Scientist: The target is the YrbA protein from Paulinella: MMSFQQIYQAICTLIPDAIIEIEDLTGTGDHISVQVISSTFTGLSRVKQHKLIYESLKKELTGGTIHAVVLNTKAL

The starting nanobody, numbered sequentially, is: QVQLVESGGGLVQAGGSLRLSCAASGRTSSIKPTGWFRQAPGKEREFVAVVIGEGIMLDYAHSVKGRFTISRDNAKNTVYLQMNSLKPEDTAVYYCAVDEDFSYDDGWDYWGQGTQVTVSS

Colleague: All structures and binding effects here are computed estimates that only experiments could confirm.

Scientist: The first trial is P33→M in the binder's CDR1. Is the variant a poorer binder than its parent, the starting design?

Colleague: No, it is predicted to be equivalent. The parent has no reliable pose. Methionine lies against the target's V47 and K51, but that brings no clear gain, and the parent stays.

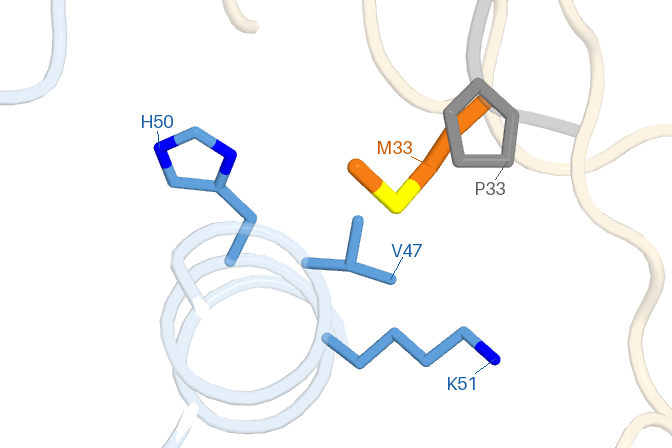
P33→M near target V47, H50 and K51, with the old side chain gray, the new one orange and target residues blue. Only one of the repeated predictions is pictured each time, with dashes for its possible hydrogen bonds; only those that persist from model to model count as bonds in the text.

Scientist: How would you characterise the impact of S103→T, in CDR3, on the bound state?

Colleague: The modelled bound state is essentially unaltered. Threonine keeps the hydroxyl and adds a methyl, but neither version docks convincingly, so the parent stays.

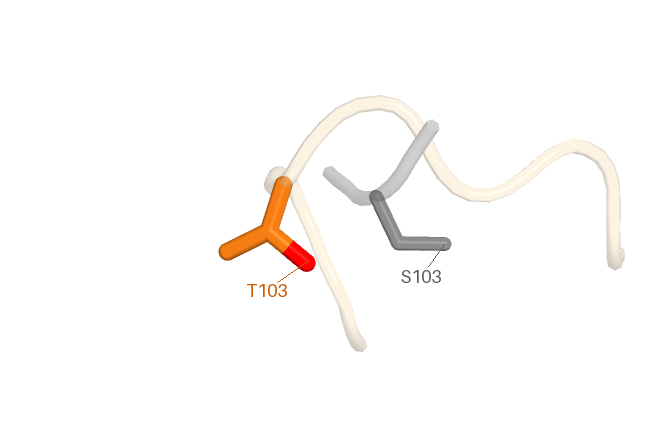
S103→T, with the old binder laid onto the new pose and no target residue close enough to draw.

Scientist: In which direction do M57→W and L58→R in CDR2, with F102→G in CDR3, push binding?

Colleague: Downward, by prediction. They add bulk and charge to one loop and strip a ring from the other. With placement uncertain before and after, contacts cannot explain the loss.

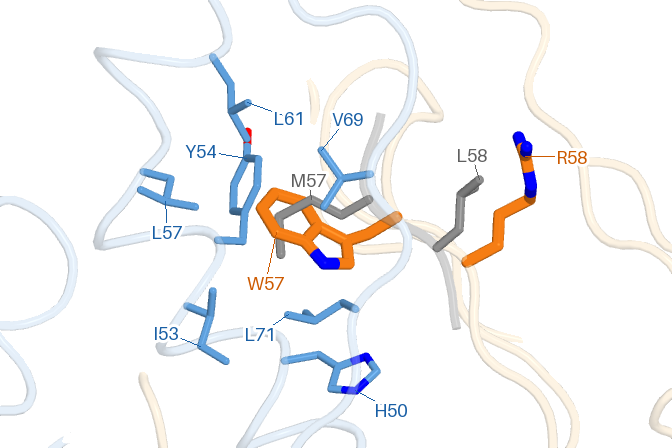
M57→W and L58→R beside target H50, I53, Y54, L57, L61, V69 and L71.

Scientist: Does combining I31→W in CDR1, I56→M in CDR2 and S103→H in CDR3 make a poorer binder?

Colleague: Yes, a poorer one in the predictions. There is still no dependable pose, and none of the three can be singled out.

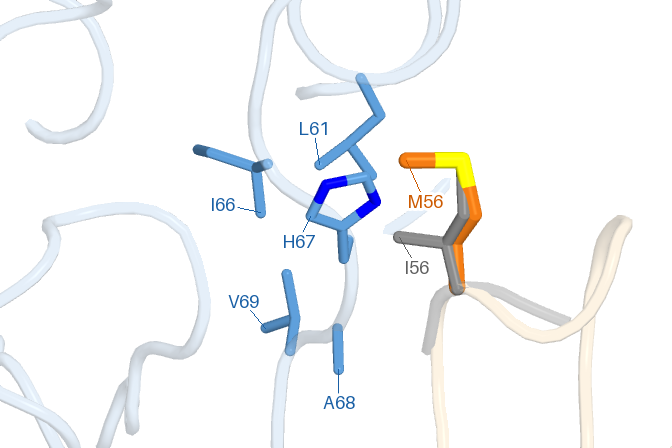
I56→M near target L61, I66, H67, A68 and V69.

Scientist: What does Y104→D, in CDR3, do to the bound state?

Colleague: It is predicted to stabilise it. Where the tyrosine design has no settled position, the aspartate rests against the target's K48 and forms a salt bridge with it. That target helix also carries R46 and K51, so an acid plausibly helps locate the loop. This becomes the parent.

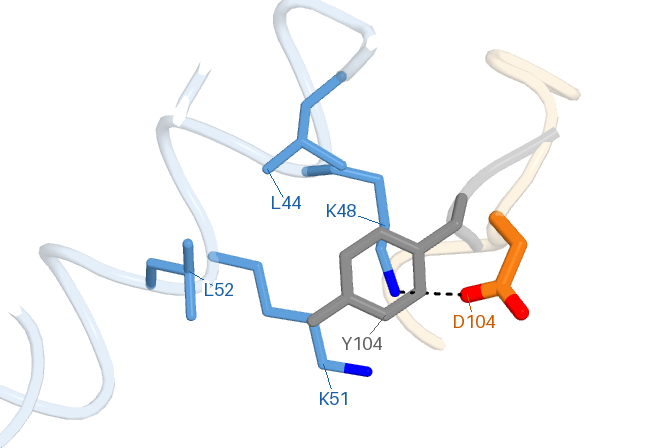
Y104→D with target L44, K48, K51 and L52.

Scientist: Which way do I52→N and D59→N in CDR2, plus F102→Y, move binding?

Colleague: Predicted binding goes down. In the parent, I52 packs against target H50 and Y54, and F102 against target V47, K51 and Y54. The binder's D59 pairs with target R46 and hydrogen-bonds to H50. The variant loses its clear pose. Removing that charge or making the packing residues more polar could each be responsible.

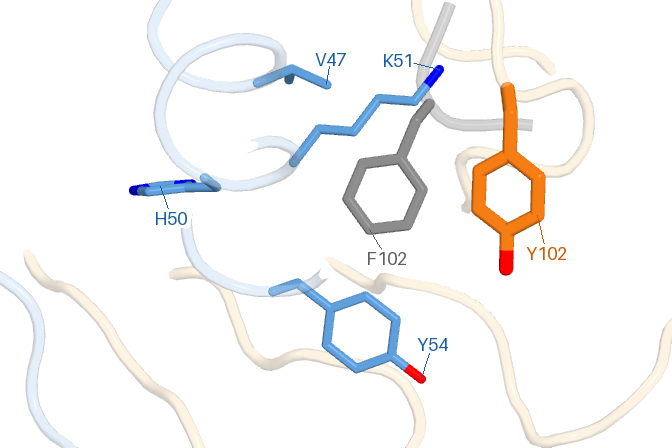
F102→Y near target V47, H50, K51 and Y54, with the variant laid onto the earlier design's pose.

Scientist: Is a variant with D59→P, S103→P and D104→P a poorer binder than the parent?

Colleague: Yes, far poorer by prediction, and it cannot be placed reliably. S103 only grazes target V47 and K48, but the two aspartates supply salt bridges to target R46 and K48. Proline can replace neither, and it also restricts the backbone.

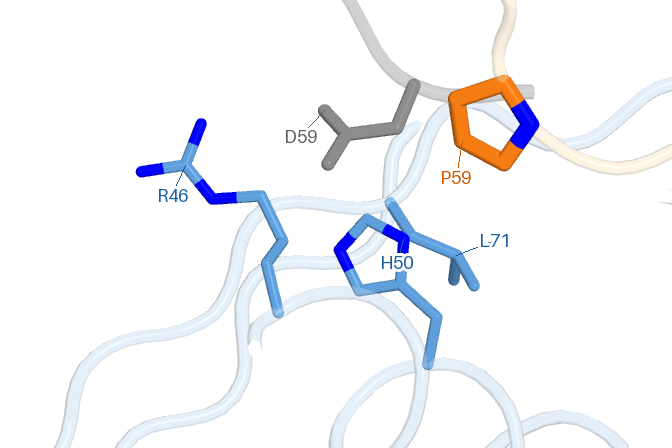
D59→P beside target R46, H50 and L71.

Scientist: How does the bound state respond to G55→S in CDR2, with D101→I and S103→G in CDR3?

Colleague: It is strongly destabilised in the model, leaving no trustworthy pose. All three make only glancing contacts in the parent: G55 with target H67, D101 with target K51, and S103 with target V47 and K48. Those hardly explain such a loss, though exchanging glycines may alter loop shape.

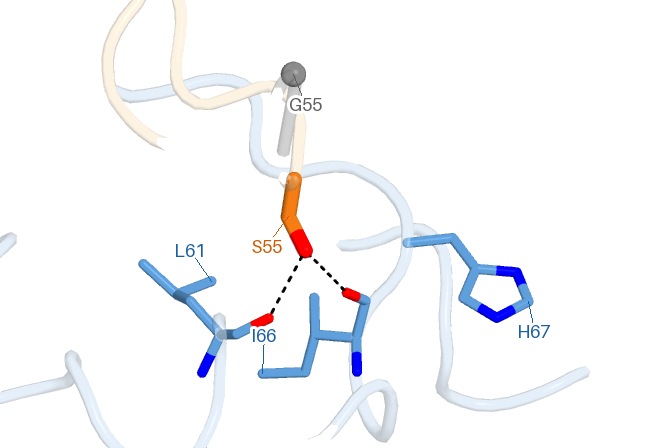
G55→S near target L61, I66 and H67.

Scientist: Where do F102→I, D104→T and D106→G, all in CDR3, take binding?

Colleague: Downward, the predictions say, and the docking becomes uncertain. The binder gives up the ring lying on target V47, K51 and Y54, the salt bridge to K48, and the side chain resting on S45. Any of these could matter.

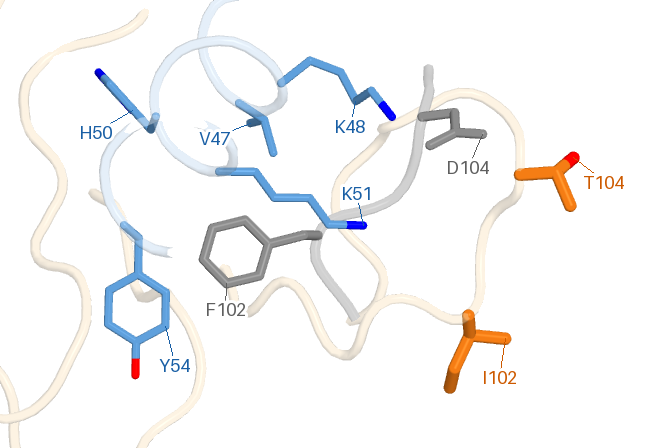
F102→I and D104→T near target V47, K48, H50, K51 and Y54, with the variant laid onto the earlier design's pose.

Scientist: Does L58→T alone give a poorer binder?

Colleague: Yes, a much poorer one, as computed. The binder's L58 makes backbone hydrogen bonds with V69 and L71 on a target strand, as neighbours in a sheet do. Threonine could in principle keep them, so the contacts leave unexplained why this variant has no stable placement.

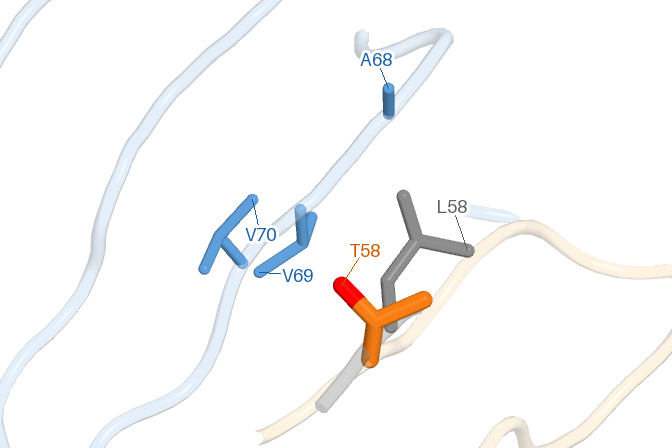
L58→T beside target A68, V69 and V70.

Scientist: How would you characterise the impact of D101→P on the bound state?

Colleague: The predicted bound state is destabilised. The aspartate only brushes target K51, yet with proline the pose is no longer clear. A constrained CDR3 backbone or the lost charge may be the cause. The parent still carries only Y104→D.

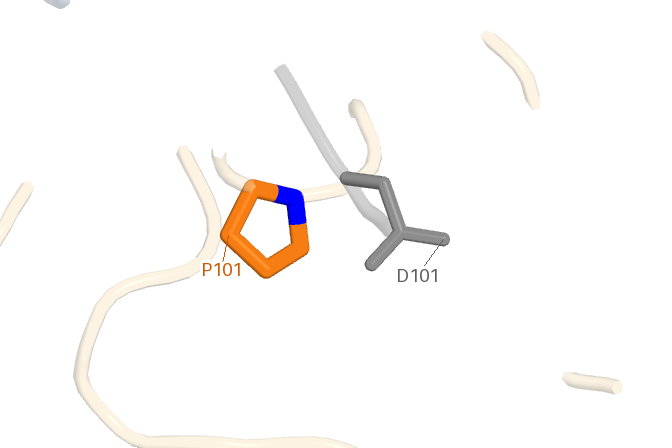
D101→P, with no target residue close enough to draw.

Scientist: In which direction does L58→T push binding when joined by G107→E and W108→Y in CDR3?

Colleague: Upward, by prediction, making this the new parent. T58 keeps the backbone pairing with target V69 and L71 and adds a hydrogen bond to V69's backbone. Y108 packs against target V47 as the tryptophan does, E107 makes no lasting contact, and the binder's I52 loses touch with target Y54. Since L58→T fares badly alone, its effect seems to depend on its companions.

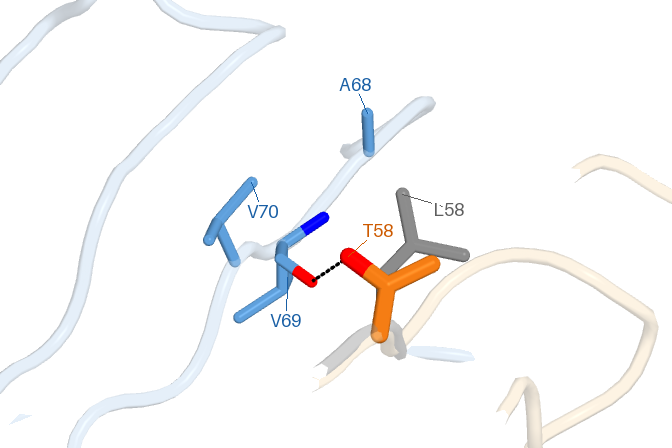
L58→T with target A68, V69 and V70.

Scientist: Is the I56→V variant a poorer binder?

Colleague: No, the two are predicted to be equivalent. Both side chains sit against target L61 and A68, and the backbone bond to target V69 remains. Isoleucine's extra carbon appears dispensable, but the parent stays.

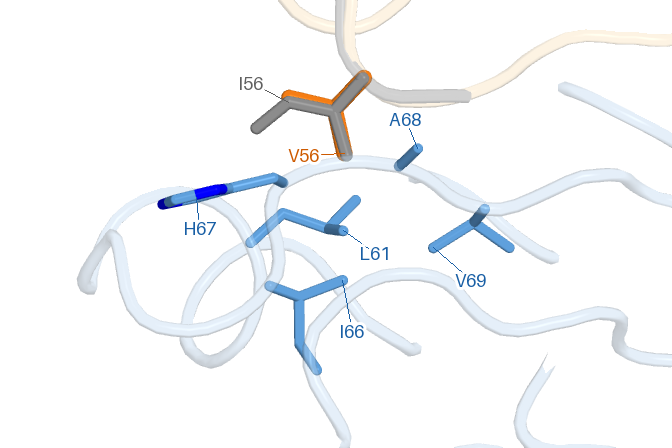
I56→V near target L61, I66, H67, A68 and V69.

Scientist: What happens to the bound state with P33→M, G53→A and D59→E together?

Colleague: It is stabilised in the model. M33 packs against target H50 and K51, where proline has no steady contact. A53 meets target Y54 and L61, whereas glycine only skims Y54. E59 keeps the salt bridge to target R46 and the hydrogen bond to H50. One carbon longer than aspartate, it also reaches target N72 and T73, hydrogen-bonding to T73's side chain and backbone.

The binder's F47 and V50 now touch target H50, and I52 regains Y54. In exchange, I56 leaves target A68 and T58 loses its extra bond to V69. The broader fit probably helps, though no single substitution can take the credit. All three enter the parent.

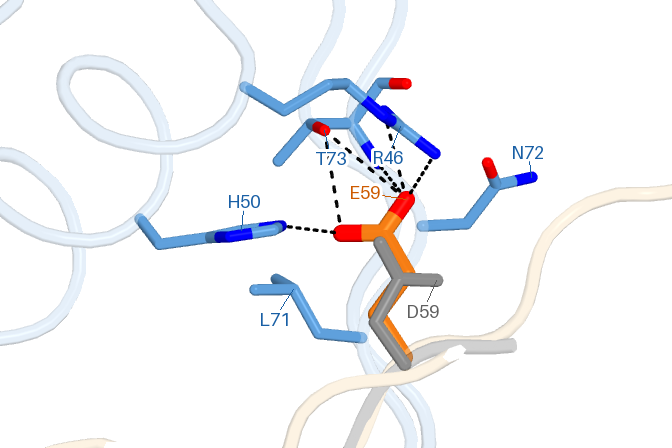
D59→E with target R46, H50, L71, N72 and T73.

Scientist: Which way does S103→Y move binding?

Colleague: Nowhere much; predicted binding stays put. Serine now hydrogen-bonds to target K51 through both backbone and side chain. Tyrosine keeps only the backbone bond, suggesting that the side-chain bond adds little. The parent keeps serine.

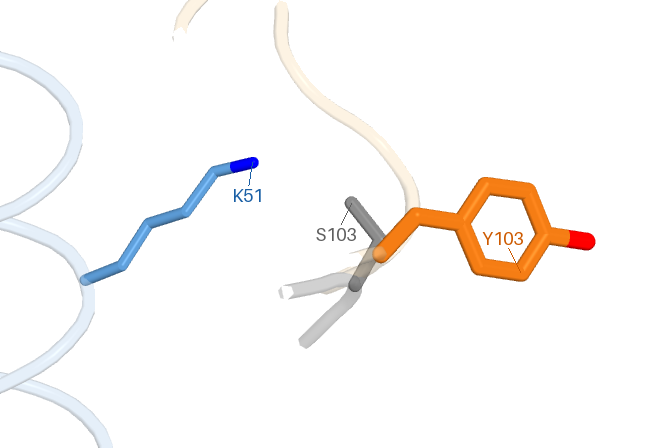
S103→Y beside target K51.

Scientist: Does the reversal T58→L make a poorer binder?

Colleague: Yes, it is predicted to be poorer. Leucine preserves the backbone pairing with target V69 and L71 and even adds packing against V70, so the contacts do not account for it. Threonine is favoured in this parent, the opposite of the earlier single substitution.

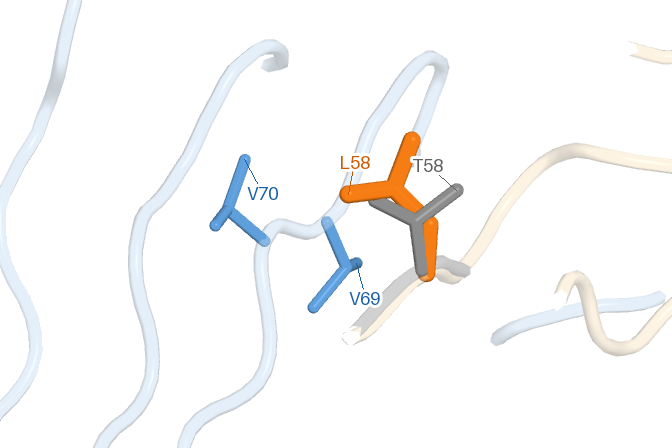
T58→L near target V69 and V70.

Scientist: How would you characterise the impact of Y108→K on the bound state?

Colleague: The computed bound state is greatly destabilised. Tyrosine covers target V47, which lysine scarcely reaches. The binder also loses D104's backbone bond to target K48 and D105's salt bridge to target K51. A likely reading is that an aromatic ring supports CDR3 here, while a positive charge suits this lysine-rich surface badly.

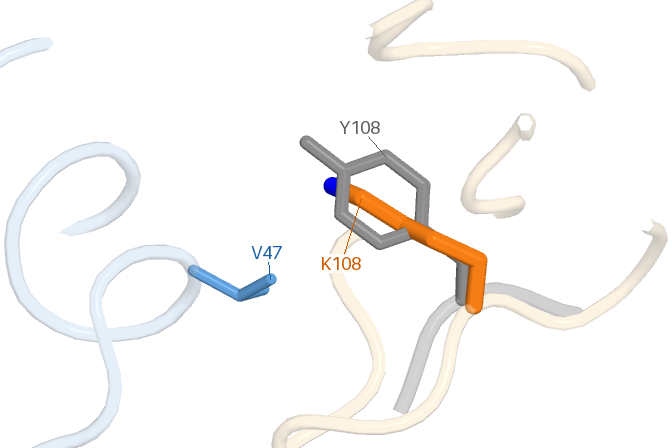
Y108→K near target V47, with the old binder laid onto the new pose.

Scientist: In which direction do M33→K, T58→L and D101→E push binding?

Colleague: Sharply downward in the predictions, with no credible pose left. Lysine puts a positive charge where methionine packs against target H50 and K51, which may cause repulsion. But T58→L is already unfavourable alone, and D101→E alters a light contact with target K51, so the blame cannot be divided.

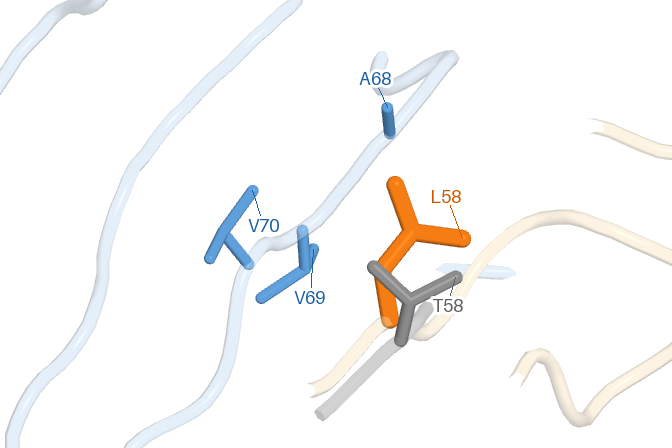
T58→L beside target A68, V69 and V70.

Scientist: Is the D99→T variant, changed in CDR3, a poorer binder than the parent?

Colleague: No, it is predicted to be better, and it is kept. Aspartate forms a salt bridge with target K51, while threonine hardly touches it, and the binder's E107 gains a backbone hydrogen bond to that lysine. With D105 also pairing with K51, a second acid may be redundant, and removing it may let the loop settle.

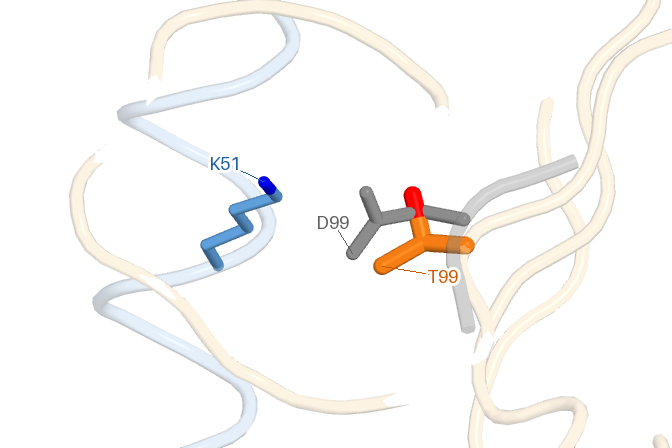
D99→T with target K51.

Scientist: Which design is best overall?

Colleague: That one, which is predicted to bind far better than the start and has a confidently modelled interface. It carries P33→M, G53→A, L58→T, D59→E, D99→T, Y104→D, G107→E and W108→Y.

Its sequence is: QVQLVESGGGLVQAGGSLRLSCAASGRTSSIKMTGWFRQAPGKEREFVAVVIAEGIMTEYAHSVKGRFTISRDNAKNTVYLQMNSLKPEDTAVYYCAVTEDFSDDDEYDYWGQGTQVTVSS

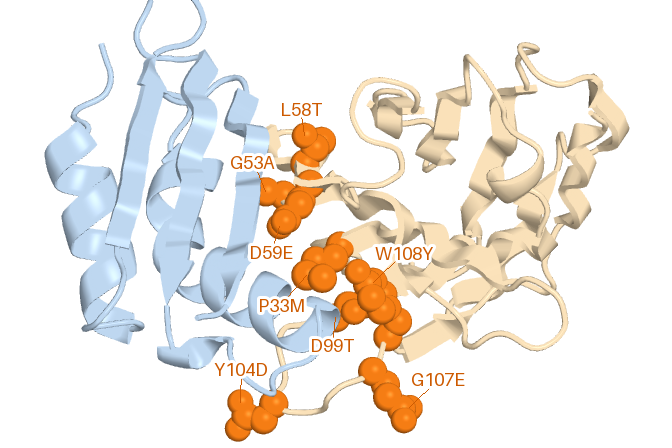
The whole final complex, with the target pale blue, the binder pale orange and side chains that differ from the start as orange spheres.

Scientist: What does this target want from a binder?

Colleague: The predictions favour well-placed acids facing its basic helix. The binder's E59 pairs with target R46, and D105 with target K51. D104 helps on arrival through a salt bridge to target K48, though it ends up bonding through its backbone. Not every salt bridge pays, as threonine is preferred at binder position 99.

They also favour nonpolar packing: binder M33, F47, V50 and I52 around target H50, and A53, I56 and M57 at target L61. In CDR3, the rings of F102 and Y108 cover target K51 and V47 respectively. The CDR2 backbone at 56 and 58 pairs with the target strand at V69 and L71, with threonine preferred at 58 only in the later designs.

There is room for valine at binder position 56 and tyrosine at 103. The predictions argue against lysine at 108 and proline at 101. Less certainly, since these come only in combinations, they discourage lysine at 33, losing the acid at 59 or 104, and removing the ring at 102.